Designing a minibinder against a VRR-NUC domain-containing protein

A tryptophan sits on a helix of our target, a VRR-NUC domain-containing protein, offering a broad aromatic face beside a small sheet. We approach that surface with a 79-residue minibinder. All structures and binding effects here come from computation; none is measured.

Target sequence: MSFRRAAKVDDNQKQVVALFRKHGWYVLIISQLKNCCDIIVSKRGVTIAIEIKDGKKPPSGRKLSEGELKFKSEWQGLYELVVCDEDVININNKSFEK

Starting binder: SEAERLLARMRALVENGGSERQIQRVFARILRQLQRNAARRNGRNPRSFDLEELSPEEQRLLLAAIRLRLEYGRRRRAQ

The binder initially touches the target with its second and third helices and the loops and short strand between them. Every mutation is in the binder, and each trial is built on and compared with the incumbent, the best design so far.

1. Can you tell me whether R47G improves affinity? Result: No, predicted affinity drops sharply. The binder's loop residue R47 hydrogen-bonds to the backbone of target G24 and pairs its own backbone with target V27. With glycine, no reliable complex emerges. Losing the side chain and loosening the loop may both contribute.

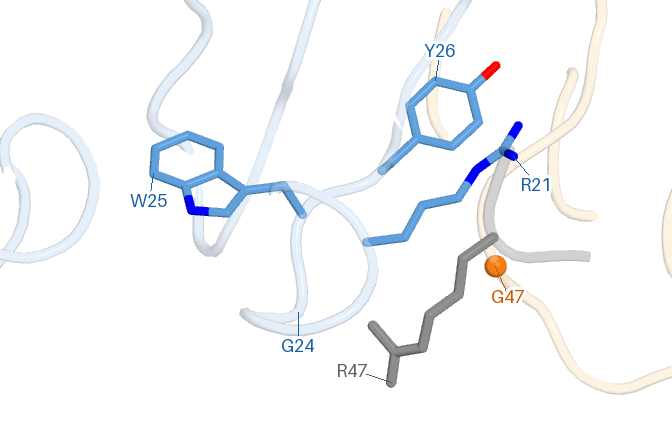
R47G near target R21, G24, W25 and Y26, with the old side chain gray, the new orange and the target blue. In every panel, a dashed line is a polar contact in that particular model; a bond that most other predictions lack is treated as absent in the text.

2. What does A28M do to binding? Result: It leaves predicted binding about unchanged. On the second helix, alanine grazes target S42 and T47, while methionine rests against both and reaches target Y26. Three other binder residues lose contacts, which may cancel the gain. The starting design stays.

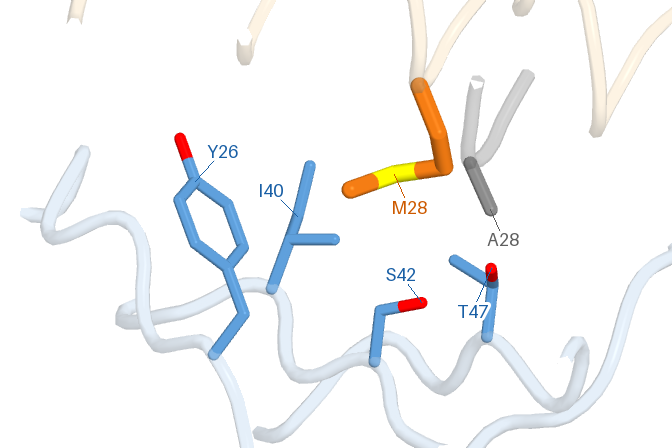
A28M beside target Y26, I40, S42 and T47.

3. Is R77K predicted to strengthen or weaken binding? Result: To weaken it. On the binder's third helix, R77 hydrogen-bonds to target S73 and leans on target Q76. Lysine keeps the charge but yields no dependable model, suggesting that arginine's reach or its branched hydrogen-bonding tip matters.

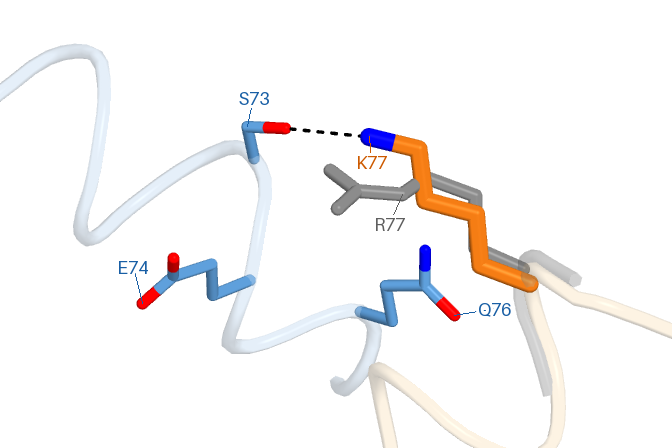
R77K beside target S73, E74 and Q76.

4. Would you say E20R improves affinity? Result: Yes, predicted affinity improves, and this becomes the incumbent. On the second helix, glutamate skims target G77 and arginine skims target Q76. Binder Q24 gains a hydrogen bond to the backbone of that Q76, but some packing is lost elsewhere, and binder R74 nears the like-charged target K70. These mixed changes do not clearly explain the gain.

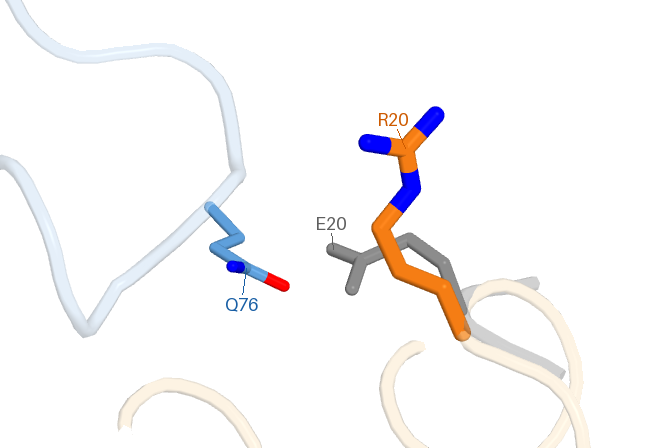
E20R near target Q76, with the old binder overlaid on the new pose.

5. How does Q24D/Q35S/S48T/L63V affect binding? Result: It enhances predicted binding, and all four mutations carry forward. Binder position 24 trades its bond to target Q76 for a backbone hydrogen bond and packing with target T47. Binder S35 still meets target Y26, while binder T48 loosens its hold on target R21 and V63 leaves target L33. Binder D50 gains a salt bridge to target R21. We cannot divide the credit from this trial.

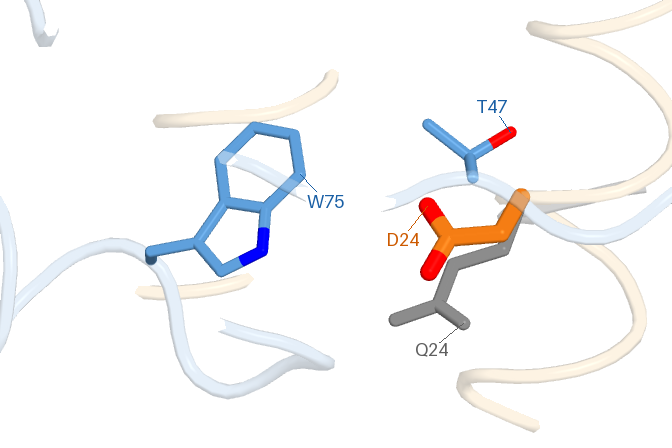
Q24D near target T47 and W75, with the old binder overlaid on the new pose.

6. Should we expect V63Y to strengthen or weaken binding? Result: Neither; predicted binding stays about the same. Valine on the third helix has no lasting contact, whereas tyrosine reaches the hydrophobic target residues F3 and L33. Added contact need not bring added benefit, and valine stays.

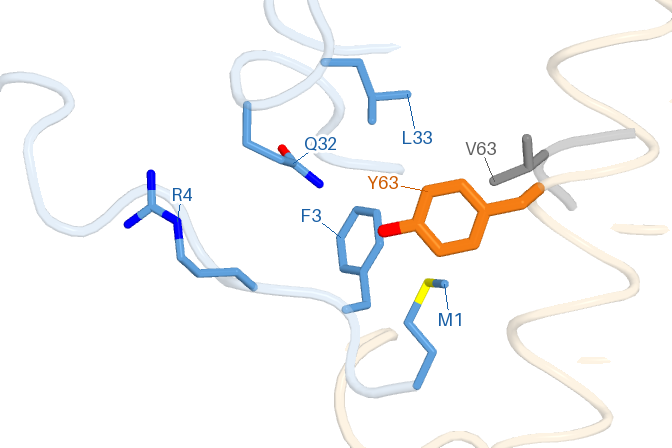
V63Y near target F3, Q32 and L33.

7. Does R32K/L54F/L62F/G73Q improve affinity? Result: No, predicted affinity falls steeply, and the complex cannot be modelled with confidence. In the incumbent, binder R32 lies against target Y26 and binder L62 against target L28, while binder L54 has no steady partner. Binder G73 brushes target E74, W75 and Q76. Larger side chains at 62 or 73 could crowd the interface, but no mutation is isolated.

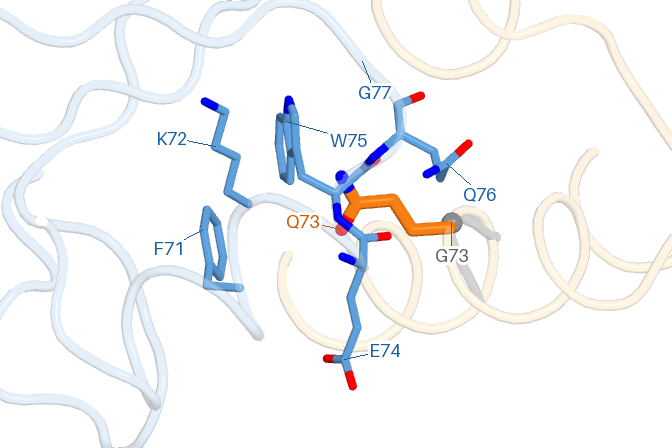
G73Q overlaid on the earlier pose, near target F71, E74, W75 and Q76.

8. What does T48Q do to binding? Result: It leaves predicted binding essentially unchanged. Both polar side chains on the binder's strand only graze target R21, and a new contact between binder R25 and target G45 brings no evident advantage. Threonine stays.

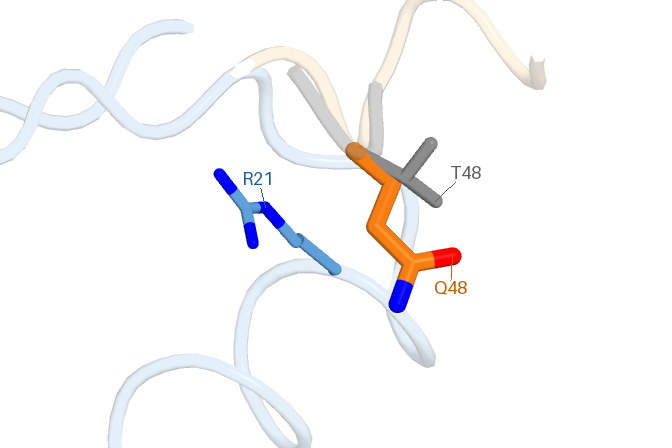
T48Q beside target R21.

9. Is G73K predicted to strengthen or weaken binding? Result: To weaken it greatly, leaving no trustworthy pose. Even without a side chain, this glycine on the third helix touches target E74, W75 and Q76. Lysine might seem a natural partner for E74, but there is probably no room, which would also fit the glutamine of trial 7.

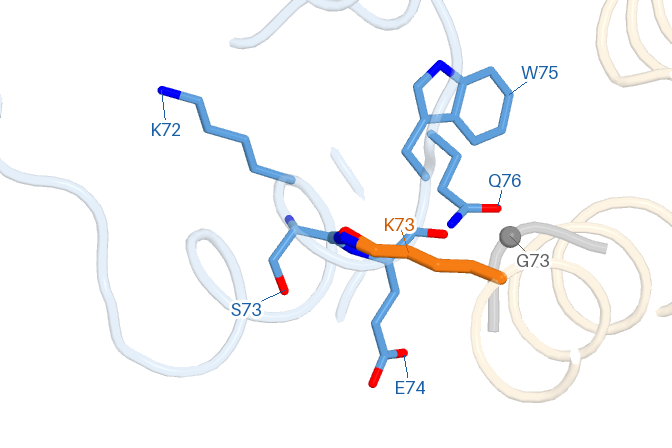
G73K near target S73, E74, W75 and Q76.

10. Can you tell me whether D24N/F27M/R47D/G73A improves affinity? Result: No, predicted affinity drops sharply, and no convincing complex forms. The mutations alter the binder residue facing target T47, remove an aromatic ring from target I40, reverse the charge beside target G24 and Y26, and add a methyl group near target W75. Any could be responsible.

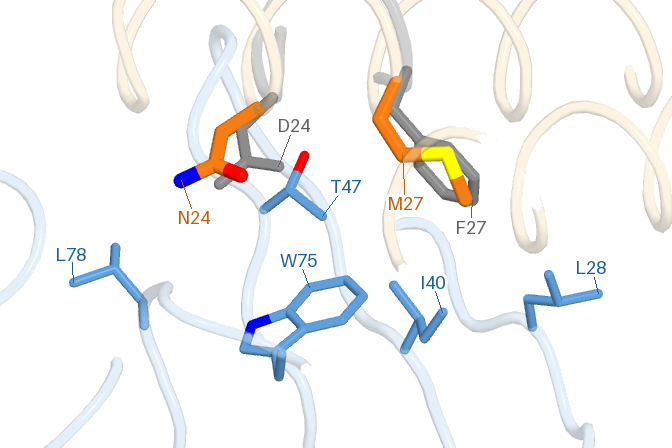
D24N/F27M overlaid on the earlier pose, near target L28, I40, T47, W75 and L78.

11. How does L31S affect binding? Result: Predicted binding hardly changes, so leucine stays. On the second helix, hydrophobic contact with target Y26 and L28 gives way to a backbone hydrogen bond with Y26. Target R21 loses its bonds to binder F49 and D50 but gains one to binder T48. The exchanges appear to balance.

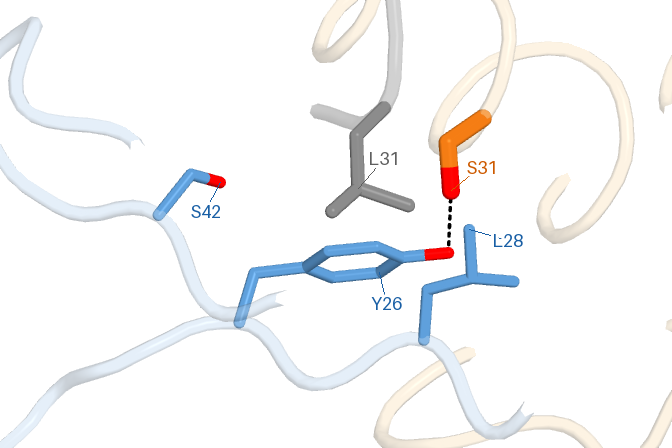
L31S beside target Y26, L28 and S42.

12. Should D24N/A28G/E52D/Q59D strengthen or weaken binding? Result: It is predicted to weaken it greatly. Binder N24 keeps the backbone hydrogen bond to target T47 but loses the packing, and binder S35 leaves target Y26. Glycine at 28 still skims target S42 and T47, though it may destabilize the binder's helix. Binder positions 52 and 59 have no stable partners before or after. The cause remains unresolved.

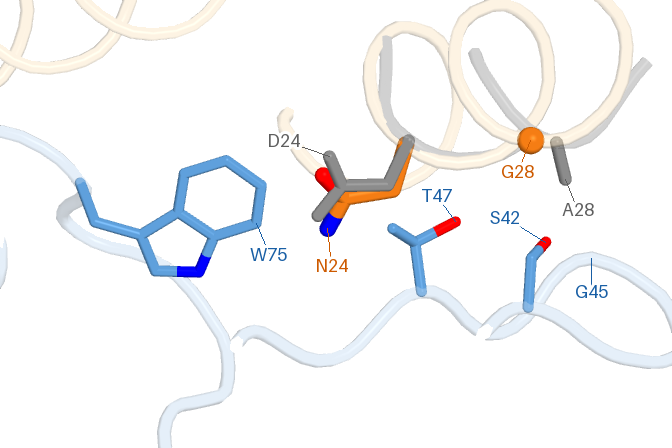
D24N/A28G near target S42, G45, T47 and W75.

13. Does D24I improve affinity? Result: No, predicted affinity falls steeply. Isoleucine loses aspartate's contacts with target T47, the binder shifts, and the salt bridge from binder D50 to target R21 disappears. A branched, hydrophobic side chain seems ill suited to this spot on the second helix.

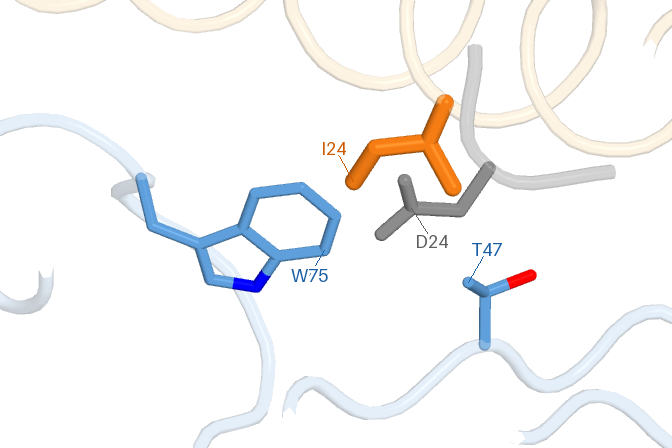
D24I near target T47 and W75.

14. What does T48A/L51V/A65M/L70A do to binding? Result: It severely impairs predicted binding. Binder A48 settles against target R21 and V27, binder V51 moves from target L28 to F3, and backbone pairing with the target's strand grows. Binder M65 finds no partner. Meanwhile, binder position 70 gives up target F71 and W75, and the D50 salt bridge and R77 hydrogen bond vanish. Uncovering those aromatic rings is a plausible cause, though untested alone.

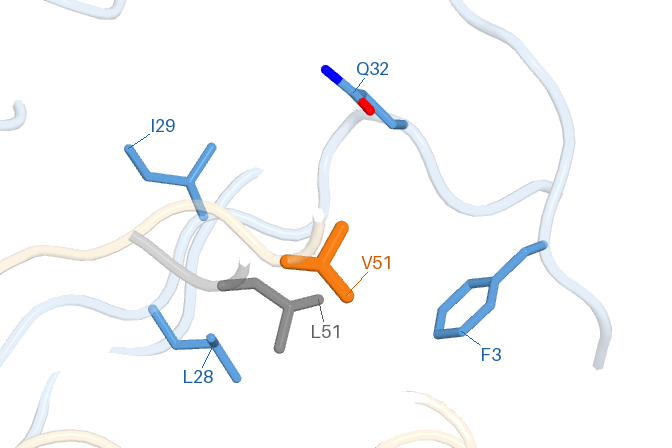
L51V beside target F3, L28, I29 and Q32.

15. Is L54Y predicted to strengthen or weaken binding? Result: To strengthen it, giving a new incumbent. Leucine in this loop has no steady contact, and tyrosine merely brushes target L28. However, binder L51 now pairs its backbone with target I29 and meets L33, while binder T48 meets target V27. The benefit may be indirect, through a better-seated strand, and it comes despite losing the salt bridge to target R21.

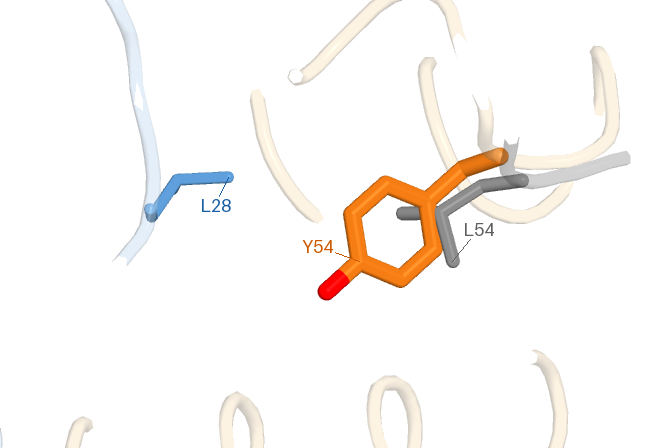
L54Y near target L28.

16. Would you say D24S/R32S/D50N/R67Y improves affinity? Result: No, predicted affinity drops heavily, with no reliable placement of the binder. Its D24, R32 and D50 ordinarily meet target T47, Y26 and I29 respectively, while its R67 has no regular partner. Four charges go at once, so we cannot single one out.

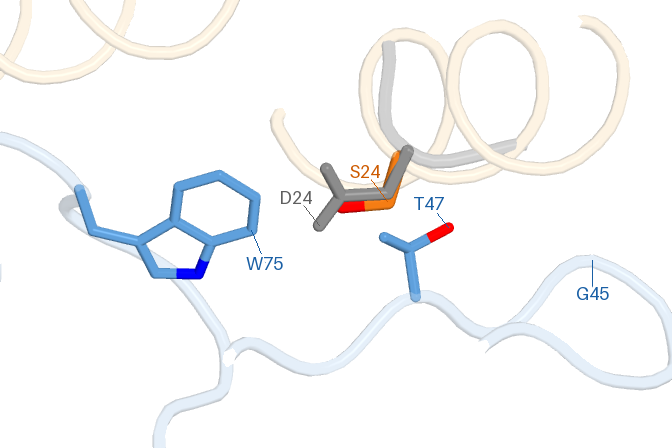
D24S overlaid on the earlier pose, near target G45, T47 and W75.

17. What does D24N alone do to binding? Result: It severely impairs predicted binding. Asparagine has nearly aspartate's shape and keeps the backbone hydrogen bond to target T47, though packing there and at a few other points is lost. Such modest contact changes hardly explain the fall. The negative charge may matter in this pose, since every replacement tried for D24 removes it and fares badly.

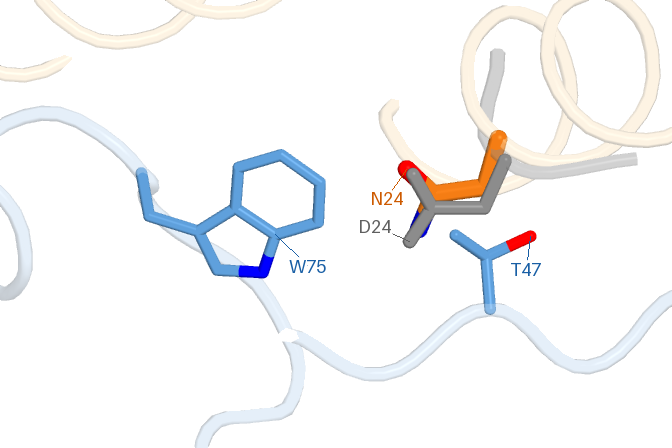
D24N near target T47 and W75.

18. Should we expect R47T/E52Q/R74H/R77S to strengthen or weaken binding? Result: It is predicted to weaken it. Binder position 47 loses target G24, Y26 and V27, and position 52 loses a glancing touch on target Q32. Binder H74 still meets target E74 but forms no salt bridge, and binder S77 lacks the hydrogen bond to target S73. New packing by binder F49 apparently cannot offset these losses, none of which is isolated here.

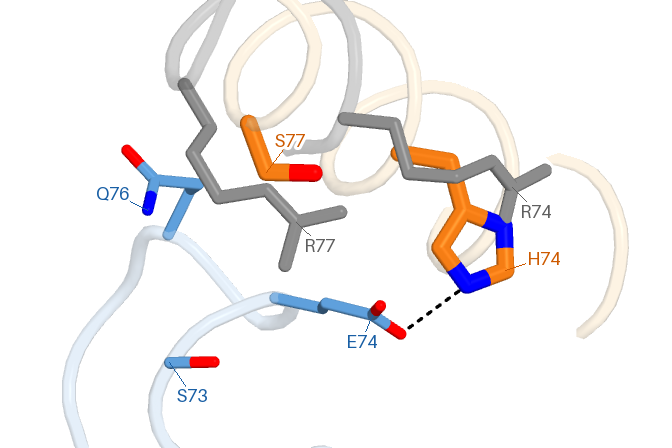
R74H/R77S beside target S73, E74 and Q76.

The best design is therefore that of trial 15, carrying E20R/Q24D/Q35S/S48T/L54Y/L63V. It is predicted to bind far better than the start, with a confidently modelled interface.

Final binder: SEAERLLARMRALVENGGSRRQIDRVFARILRQLSRNAARRNGRNPRTFDLEEYSPEEQRLLVAAIRLRLEYGRRRRAQ

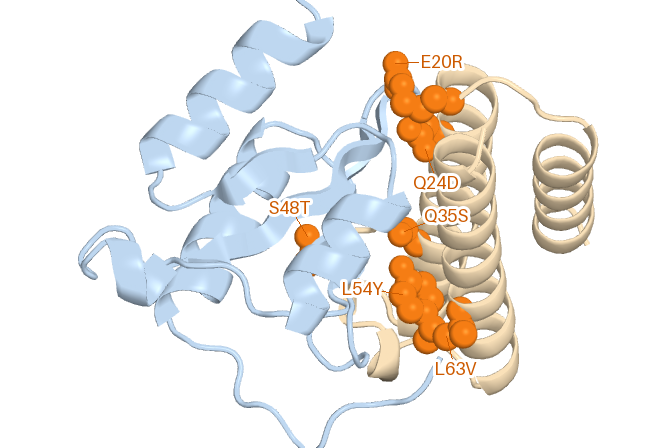
The final complex, with the target pale blue, the binder pale orange and side chains that differ from the start as orange spheres.

What, then, does this target want? The predictions favor a short binder strand whose backbone pairs with target V27 and I29, with arginine at binder position 47 reaching the backbone of target G24. On the second helix they favor arginine at 20 and aspartate at 24, facing target T47, and in the loop after the strand, tyrosine at 54. On the third helix they favor glycine at 73 and arginine at 77, bonded to target S73.

The best model also sets hydrophobic binder residues F27, L62 and L70 against target I40, L28 and the F71 and W75 pair respectively, and bridges binder R74 to target E74, though these are never tested singly. Binder positions 28, 31, 48 and 63 each tolerate a single substitution without gaining from it. The predictions argue against adding bulk at 73, neutralizing D24, or replacing the arginines at 47 and 77, even where the swap looks conservative.